# Fitting a nanobody to the charged face of GrpE

How does a binder grip a surface where acids and bases sit side by side? A side chain that pairs with one charge may be repelled by the next, and every buried polar group needs a partner to replace its water. This site on GrpE, a bacterial nucleotide exchange factor, poses that problem across helices, strands and loops.

Target sequence: MSQLPVIQVPKTFLSILNHLYEIEKKLALHGDPGNASRNVEKIKDAFREEGVFYEDPSGQPFKETRTDLDATISGQSTENLVVAEVIKPVIRAGLTELSRVVQKGIVVVQSKEIGDEK

Starting nanobody: QVQLQESGGGLVQPGGSLRLSCAASGFEIRYYTMYWVRQAPEKGLEWVSTIDNGKGKTYYKDSVKGRFTVSRDNAKNTLYLQMNSLKPEDAAQYYCATRLYDYGSVFYRGQGTQVTVSS

The predicted pose of the binder on its target:
Amino acid sequence: MSQLPVIQVPKTFLSILNHLYEIEKKLALHGDPGNASRNVEKIKDAFREEGVFYEDPSGQPFKETRTDLDATISGQSTENLVVAEVIKPVIRAGLTELSRVVQKGIVVVQSKEIGDEK
Amino acid sequence: QVQLQESGGGLVQPGGSLRLSCAASGFEIRYYTMYWVRQAPEKGLEWVSTIDNGKGKTYYKDSVKGRFTVSRDNAKNTLYLQMNSLKPEDAAQYYCATRLYDYGSVFYRGQGTQVTVSS
């Protein structure tokens, strides 16, 4: 097992990152004529320098062995589940393979039907 | 079946350039944060660069900033690393990687491609 620094992530960081994720999603969904996404990226950079960042698992396969997500299944099938909606992102502390989950993503998953692939 | 296949490594003189490619199959790289990592003999894995999913924000280890550029082509499902102004300390086996989903902290990486820098 790798040695990781024992870094407490303040709950305030999680709250800010959750709101920042919501802002980023709204800018992507509704347009960004003032280019506020640049400000979002600068704030994300500041948190990454402190070793904390969020990840958006949208579109990824879901398996019940994943420990980084709390999932609700939408629809009837439980086969070939993918992340369809992200309510809260995954938040990690640390770098690369040494990072740890400090907030599980809260997601809705649903079956990916054959015709849904591009 | 998930596969990552790196290519483009080789022998180059200091100051030279190489472009690495990473062909992915079994998943769509557009949905994943993708990484370049490297390993020199008898050393641990060292993070080099990241490109986020979505709009593709890029991040670099300080020692490679300005010299290396990560990019991707989602249509070809391929990740790239352009390496310029190579230094002897850049010599390593280079891997592309992504986080795959069992137990939170597991990187999946390919077999790698060797970059050798010699005078």

All structures here are computer models, and all binding effects are predicted from them rather than measured. Each mutant is compared with the working design, the best up to that point. Replacements are always in the nanobody, which is numbered sequentially rather than by an antibody scheme.

## 1. Y101T

Is Y101T an upgrade?

Prediction: No, a downgrade. In CDR3, Y101 rests against R66 in a target loop. With threonine, the binder has no reliable placement. A short, branched side chain probably cannot replace the broad face that a ring offers arginine.

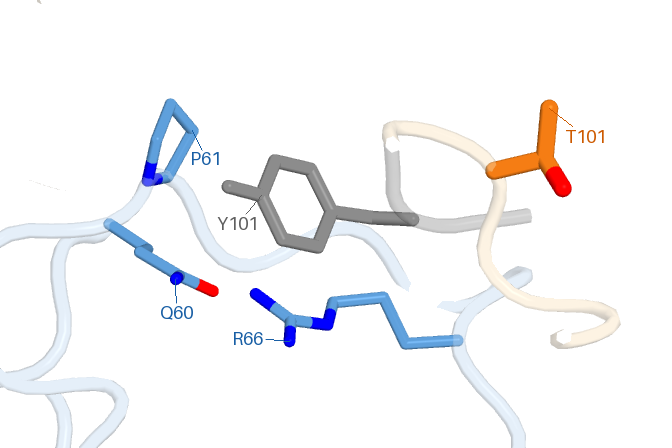
Y101T, with the old side chain gray, the new one orange, and target Q60, P61 and R66 blue. The close-ups each come from a single predicted structure, whose polar contacts are dashed; the text counts only contacts that most of the models share.

## 2. R99L/Y101L

Does R99L/Y101L compromise binding relative to the working design?

Prediction: Yes, severely. CDR3's R99 lies against target R92 despite their like charges, and hydrogen-bonds to target S99 and the T96 backbone. Leucine's side chain cannot form those bonds, and the ring at 101 goes too. The mutant's position is uncertain, and the blame cannot be divided.

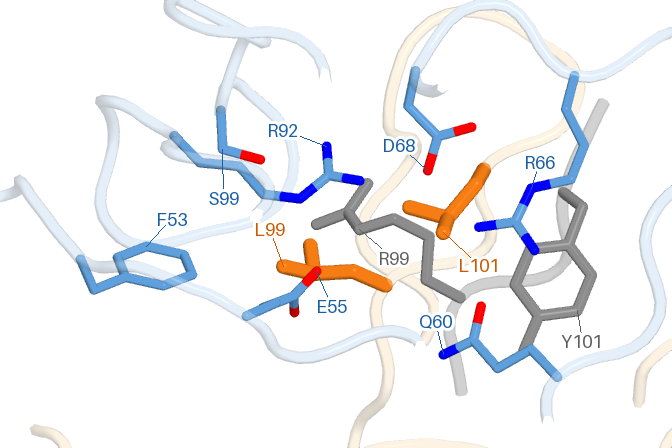
R99L/Y101L near target R66, R92 and S99.

## 3. E28D/Y101M

Is the effect of E28D/Y101M on affinity positive, negative, or null?

Prediction: Strongly negative. CDR1's E28 forms a salt bridge with target K112. Aspartate keeps the charge with less reach, while methionine removes the ring beside target R66. Either could matter, and no dependable binding geometry emerges.

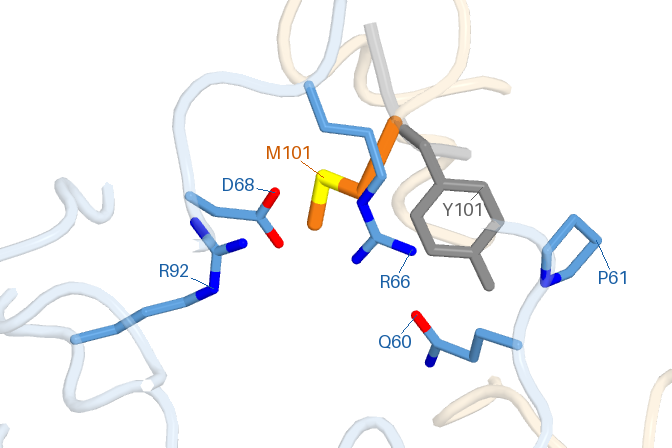
Y101M near target R66, D68 and R92.

## 4. Y101M

Could you say whether the binder attaches better after Y101M alone?

Prediction: It attaches less well, again without a clear placement. Flexible methionine seems a poor substitute for tyrosine against target R66. The loss is smaller than in the double mutant, suggesting that E28D adds a cost there.

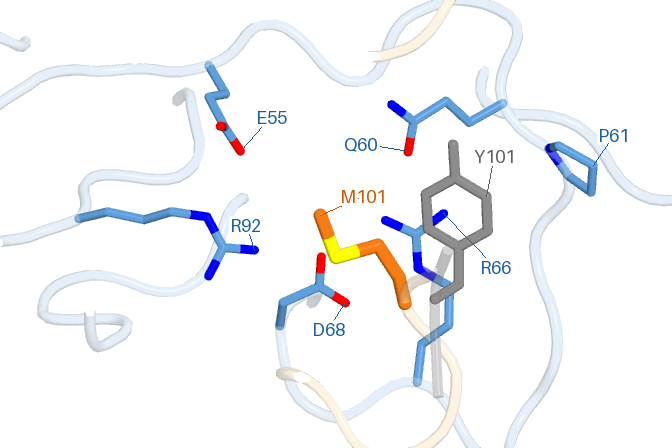
Y101M with target E55, Q60 and R66.

## 5. R99T

Is R99T an upgrade?

Prediction: No, a large downgrade. The model cannot seat this mutant with confidence. Threonine is probably too short to reproduce arginine's hydrogen bonds to target T96 and S99, and relieving repulsion from target R92 apparently does not compensate.

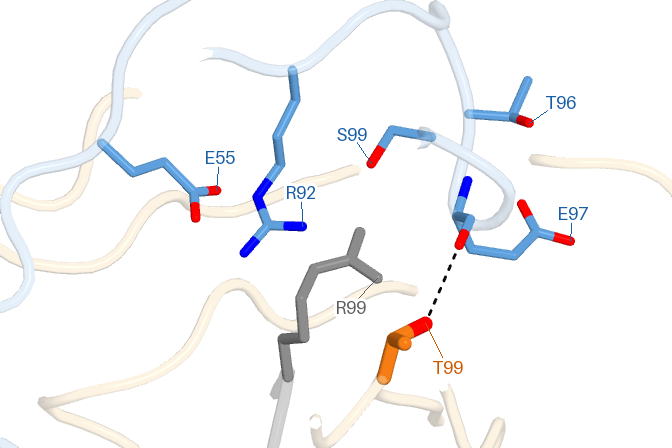
R99T beside target R92, T96 and S99.

## 6. Y101N/G104W

Does Y101N/G104W compromise binding?

Prediction: Yes, badly. CDR3's G104 only grazes target T67. Tryptophan could crowd that spot or distort the loop, while asparagine gives up the ring against target R66. With both changed and the geometry unresolved, the causes remain entangled.

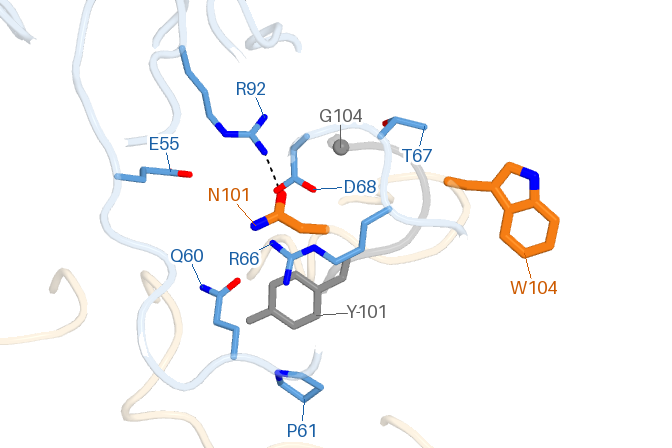
Y101N/G104W near target R66, T67 and D68.

## 7. R99E/S105D

Is the effect of R99E/S105D positive, negative, or null?

Prediction: Strongly negative. CDR3's S105 brushes target R92, so both new acids have a potential partner. Glutamate, however, cannot donate the hydrogen bonds that R99 does. That may explain the loss, though the mutant yields no trustworthy contacts.

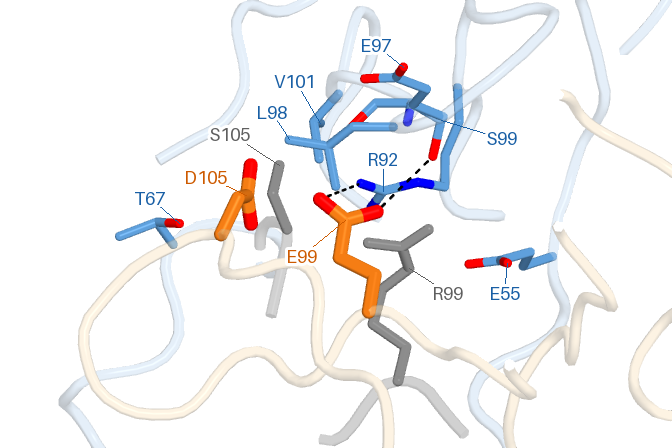
R99E/S105D near target R92, E97 and S99.

## 8. E28D/Y103D

Would you say the binder attaches better after E28D/Y103D?

Prediction: No, less well. CDR3's Y103 makes only glancing contact with target T65 and T67. Adding charge there may hurt, as may shortening the acid that reaches target K112. The uncertain placement cannot distinguish these explanations.

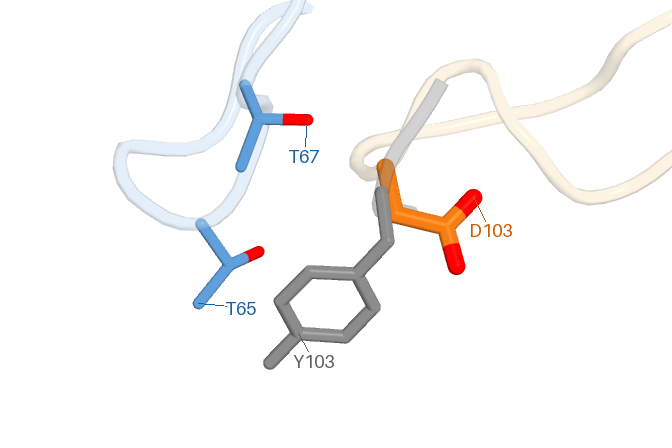
Y103D beside target T65 and T67.

## 9. Y31L/D52E

Is Y31L/D52E an upgrade?

Prediction: Yes, a large one. In CDR1, L31 keeps tyrosine's contact with target G59 and the backbone hydrogen bond to target Q60, and now also nestles against Q60. In CDR2, D52 pairs with target R48, whereas the longer E52 bridges to both K44 and R48 on the target helix. Closer fit and longer reach may each contribute. This mutant becomes the working design.

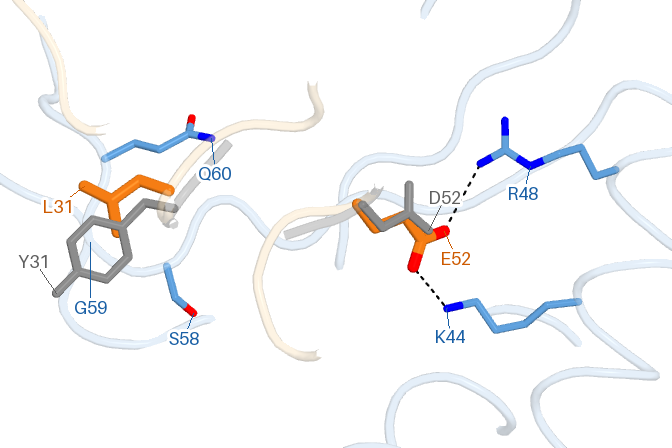
Y31L/D52E with target K44, R48, G59 and Q60.

## 10. Y32D

Does Y32D compromise binding relative to the new working design?

Prediction: Yes, severely. CDR1's Y32 leans on target Q60, and the mutant finds no convincing orientation. Aspartate offers little packing surface, and its charge is probably costly to shield from water.

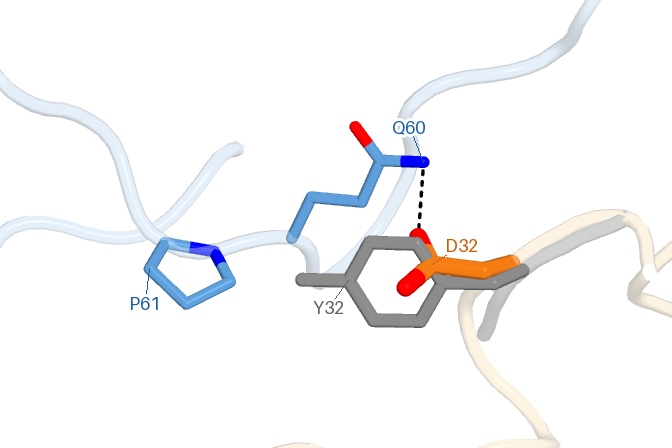
Y32D beside target Q60 and P61.

## 11. N53F/R99E

Is the effect of N53F/R99E on affinity positive, negative, or null?

Prediction: Strongly negative. CDR2's N53 hydrogen-bonds to the backbone of target D56, as R99 does to that of target T96. Neither new side chain can donate such a bond, so two anchors may fail together, although the resulting geometry is unclear.

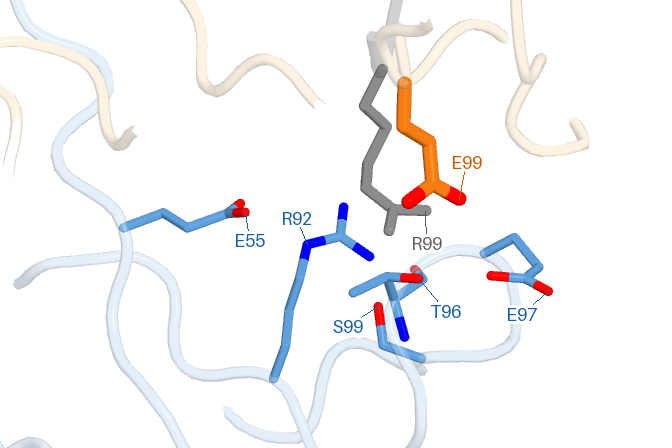
R99E, overlaid on the working design's pose, near target R92, T96 and S99.

## 12. N53L

Could you tell me whether the binder attaches better after N53L?

Prediction: It attaches far less well, with no reliable placement. Leucine resembles asparagine in shape but lacks its amide, which points to the hydrogen bond with target D56 as the important feature.

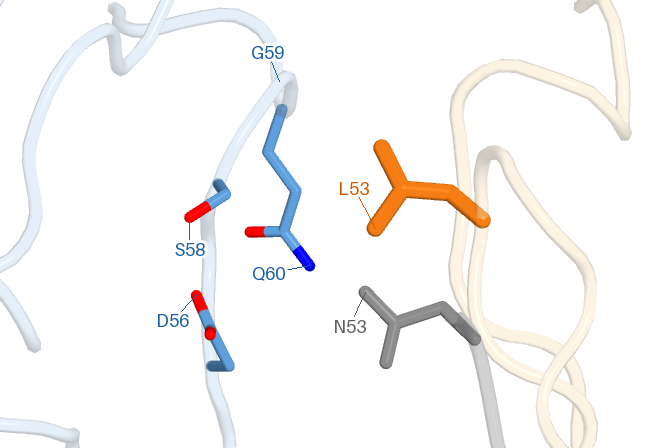
N53L near target D56, S58 and G59.

## 13. Y59W

Is Y59W an upgrade?

Prediction: Yes, an upgrade. CDR2's Y59 lies against target R48. Tryptophan preserves that contact and adds a hydrogen bond to target D45. Its broad ring and indole NH seem suited to a helix presenting both arginine and aspartate. Y59W joins the working design.

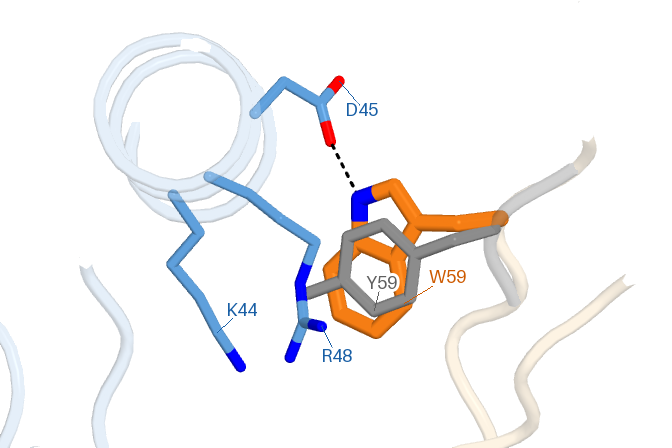
Y59W beside target K44, D45 and R48.

## 14. T33P

Does T33P compromise binding?

Prediction: No, it roughly matches the working design. CDR1's T33 has no consistent partner, while proline touches E55 on a target strand. The added contact brings no clear benefit, and threonine stays.

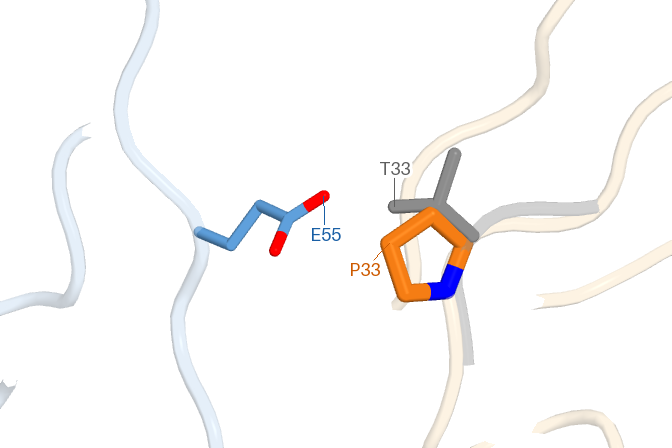
T33P beside target E55.

## 15. E52Y

Is the effect of E52Y positive, negative, or null?

Prediction: Negative. In the current working design, E52 pairs with target K44 while sitting near the like-charged target E24. Tyrosine instead rests against target R48 and F53, and the binder shifts.

Binder T33, K55 and K57 gain contacts with target E55, E24 and R48, respectively. Meanwhile, binder K57 and R99 lose their packing against target E41 and R92, and binder W59 loses its hydrogen bond to target D45. The gains apparently fail to repay these losses and the missing salt bridge.

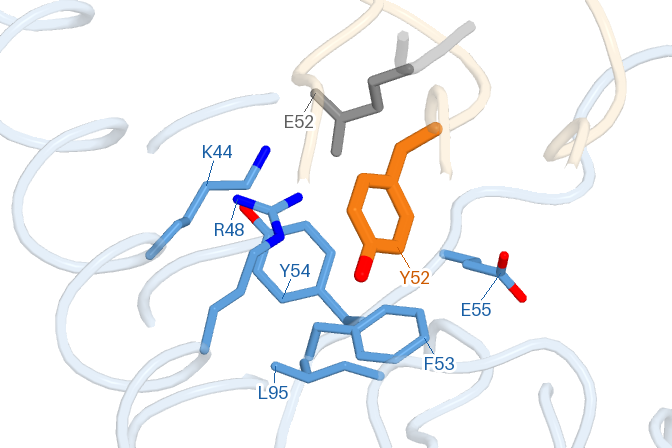
E52Y near target K44, R48 and F53.

## 16. S105D

Would you say the binder attaches better after S105D alone?

Prediction: Yes, it attaches better. S105 has no stable partner in the working design, whereas aspartate forms a salt bridge with target R92, perhaps offsetting the repulsion between that arginine and binder R99. Framework L45 also meets target E97, whose backbone gains a hydrogen bond from binder R99. S105D is kept. This suggests that R99E drives the loss in mutant 7, though the backgrounds differ.

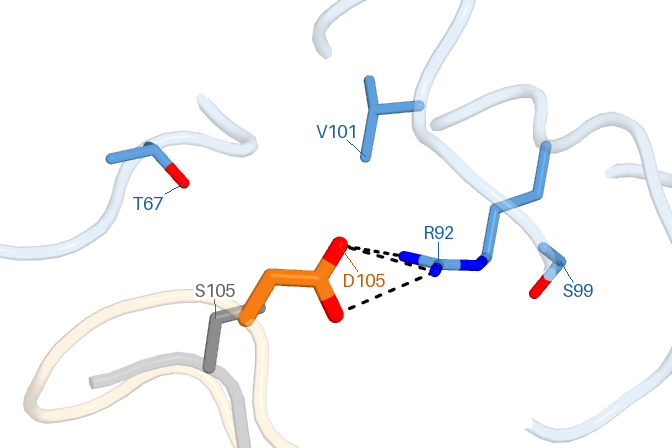
S105D near target T67, R92 and S99.

## 17. W59Y/R99G

Is W59Y/R99G an upgrade?

Prediction: No, a large downgrade. Tyrosine retains target R48 but loses tryptophan's contacts with target K44 and D45. Glycine abandons arginine's whole network with target R92, T96, E97 and S99. The earlier single replacements suggest that both changes hurt.

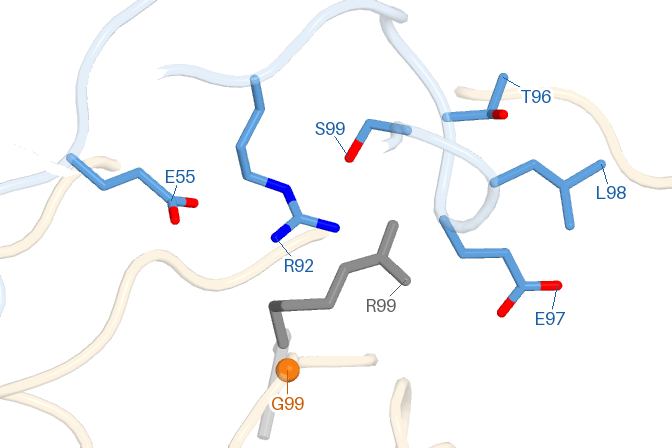
R99G near target R92, T96, E97 and S99.

## 18. K55L

Does K55L compromise binding?

Prediction: No, it is about level. CDR2's K55 touches A28 on a target helix, while leucine makes no lasting contact. That touch appears dispensable, but with nothing gained, lysine stays.

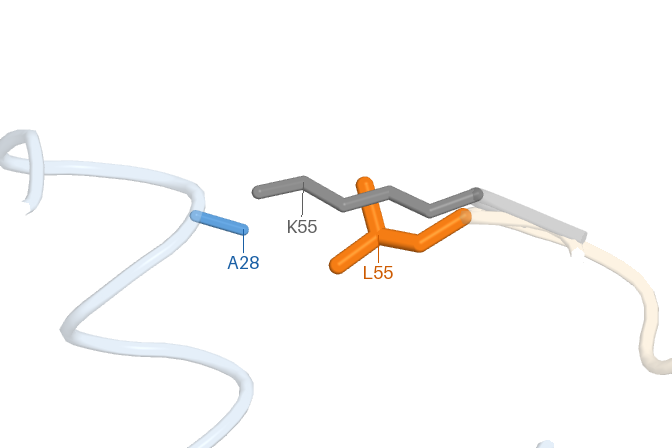
K55L beside target A28.

## What this target wants

The best design carries Y31L/D52E/Y59W/S105D. Its interface is modelled with confidence, and it is predicted to bind far better than the start.

Final nanobody: QVQLQESGGGLVQPGGSLRLSCAASGFEIRLYTMYWVRQAPEKGLEWVSTIENGKGKTWYKDSVKGRFTVSRDNAKNTLYLQMNSLKPEDAAQYYCATRLYDYGDVFYRGQGTQVTVSS

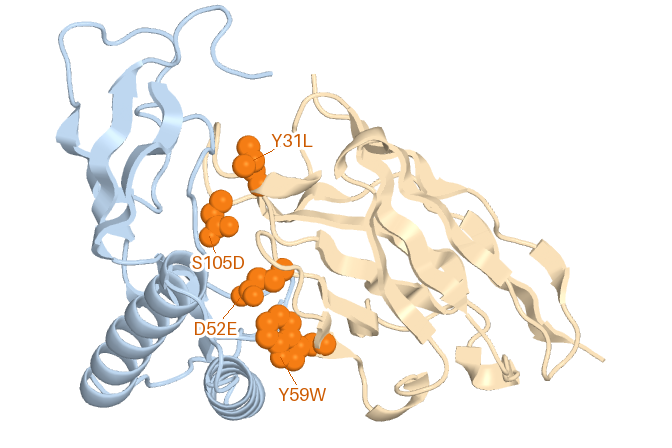
The final complex, with the target pale blue, the binder pale orange and the changed side chains as orange spheres.

The predictions favor hydrogen-bond donors facing the backbone of the target's loops: asparagine at binder position 53 and arginine at 99, even beside a like charge. They favor tyrosines at 32 and 101, against target Q60 and R66, and tryptophan at 59, where one side chain both covers the helix and bonds to target D45.

They also favor acids that reach the target's bases, with glutamate at binder position 52 for target K44 and aspartate at 105 for target R92. Leucine at 31 fits the target's G59 and Q60, though its contribution is never separated from that of D52E.

On this computed evidence, avoid stripping the donors from 53 and 99, exchanging the rings at 32 and 101 for smaller nonaromatic side chains, or trading the acid at 52 for a ring.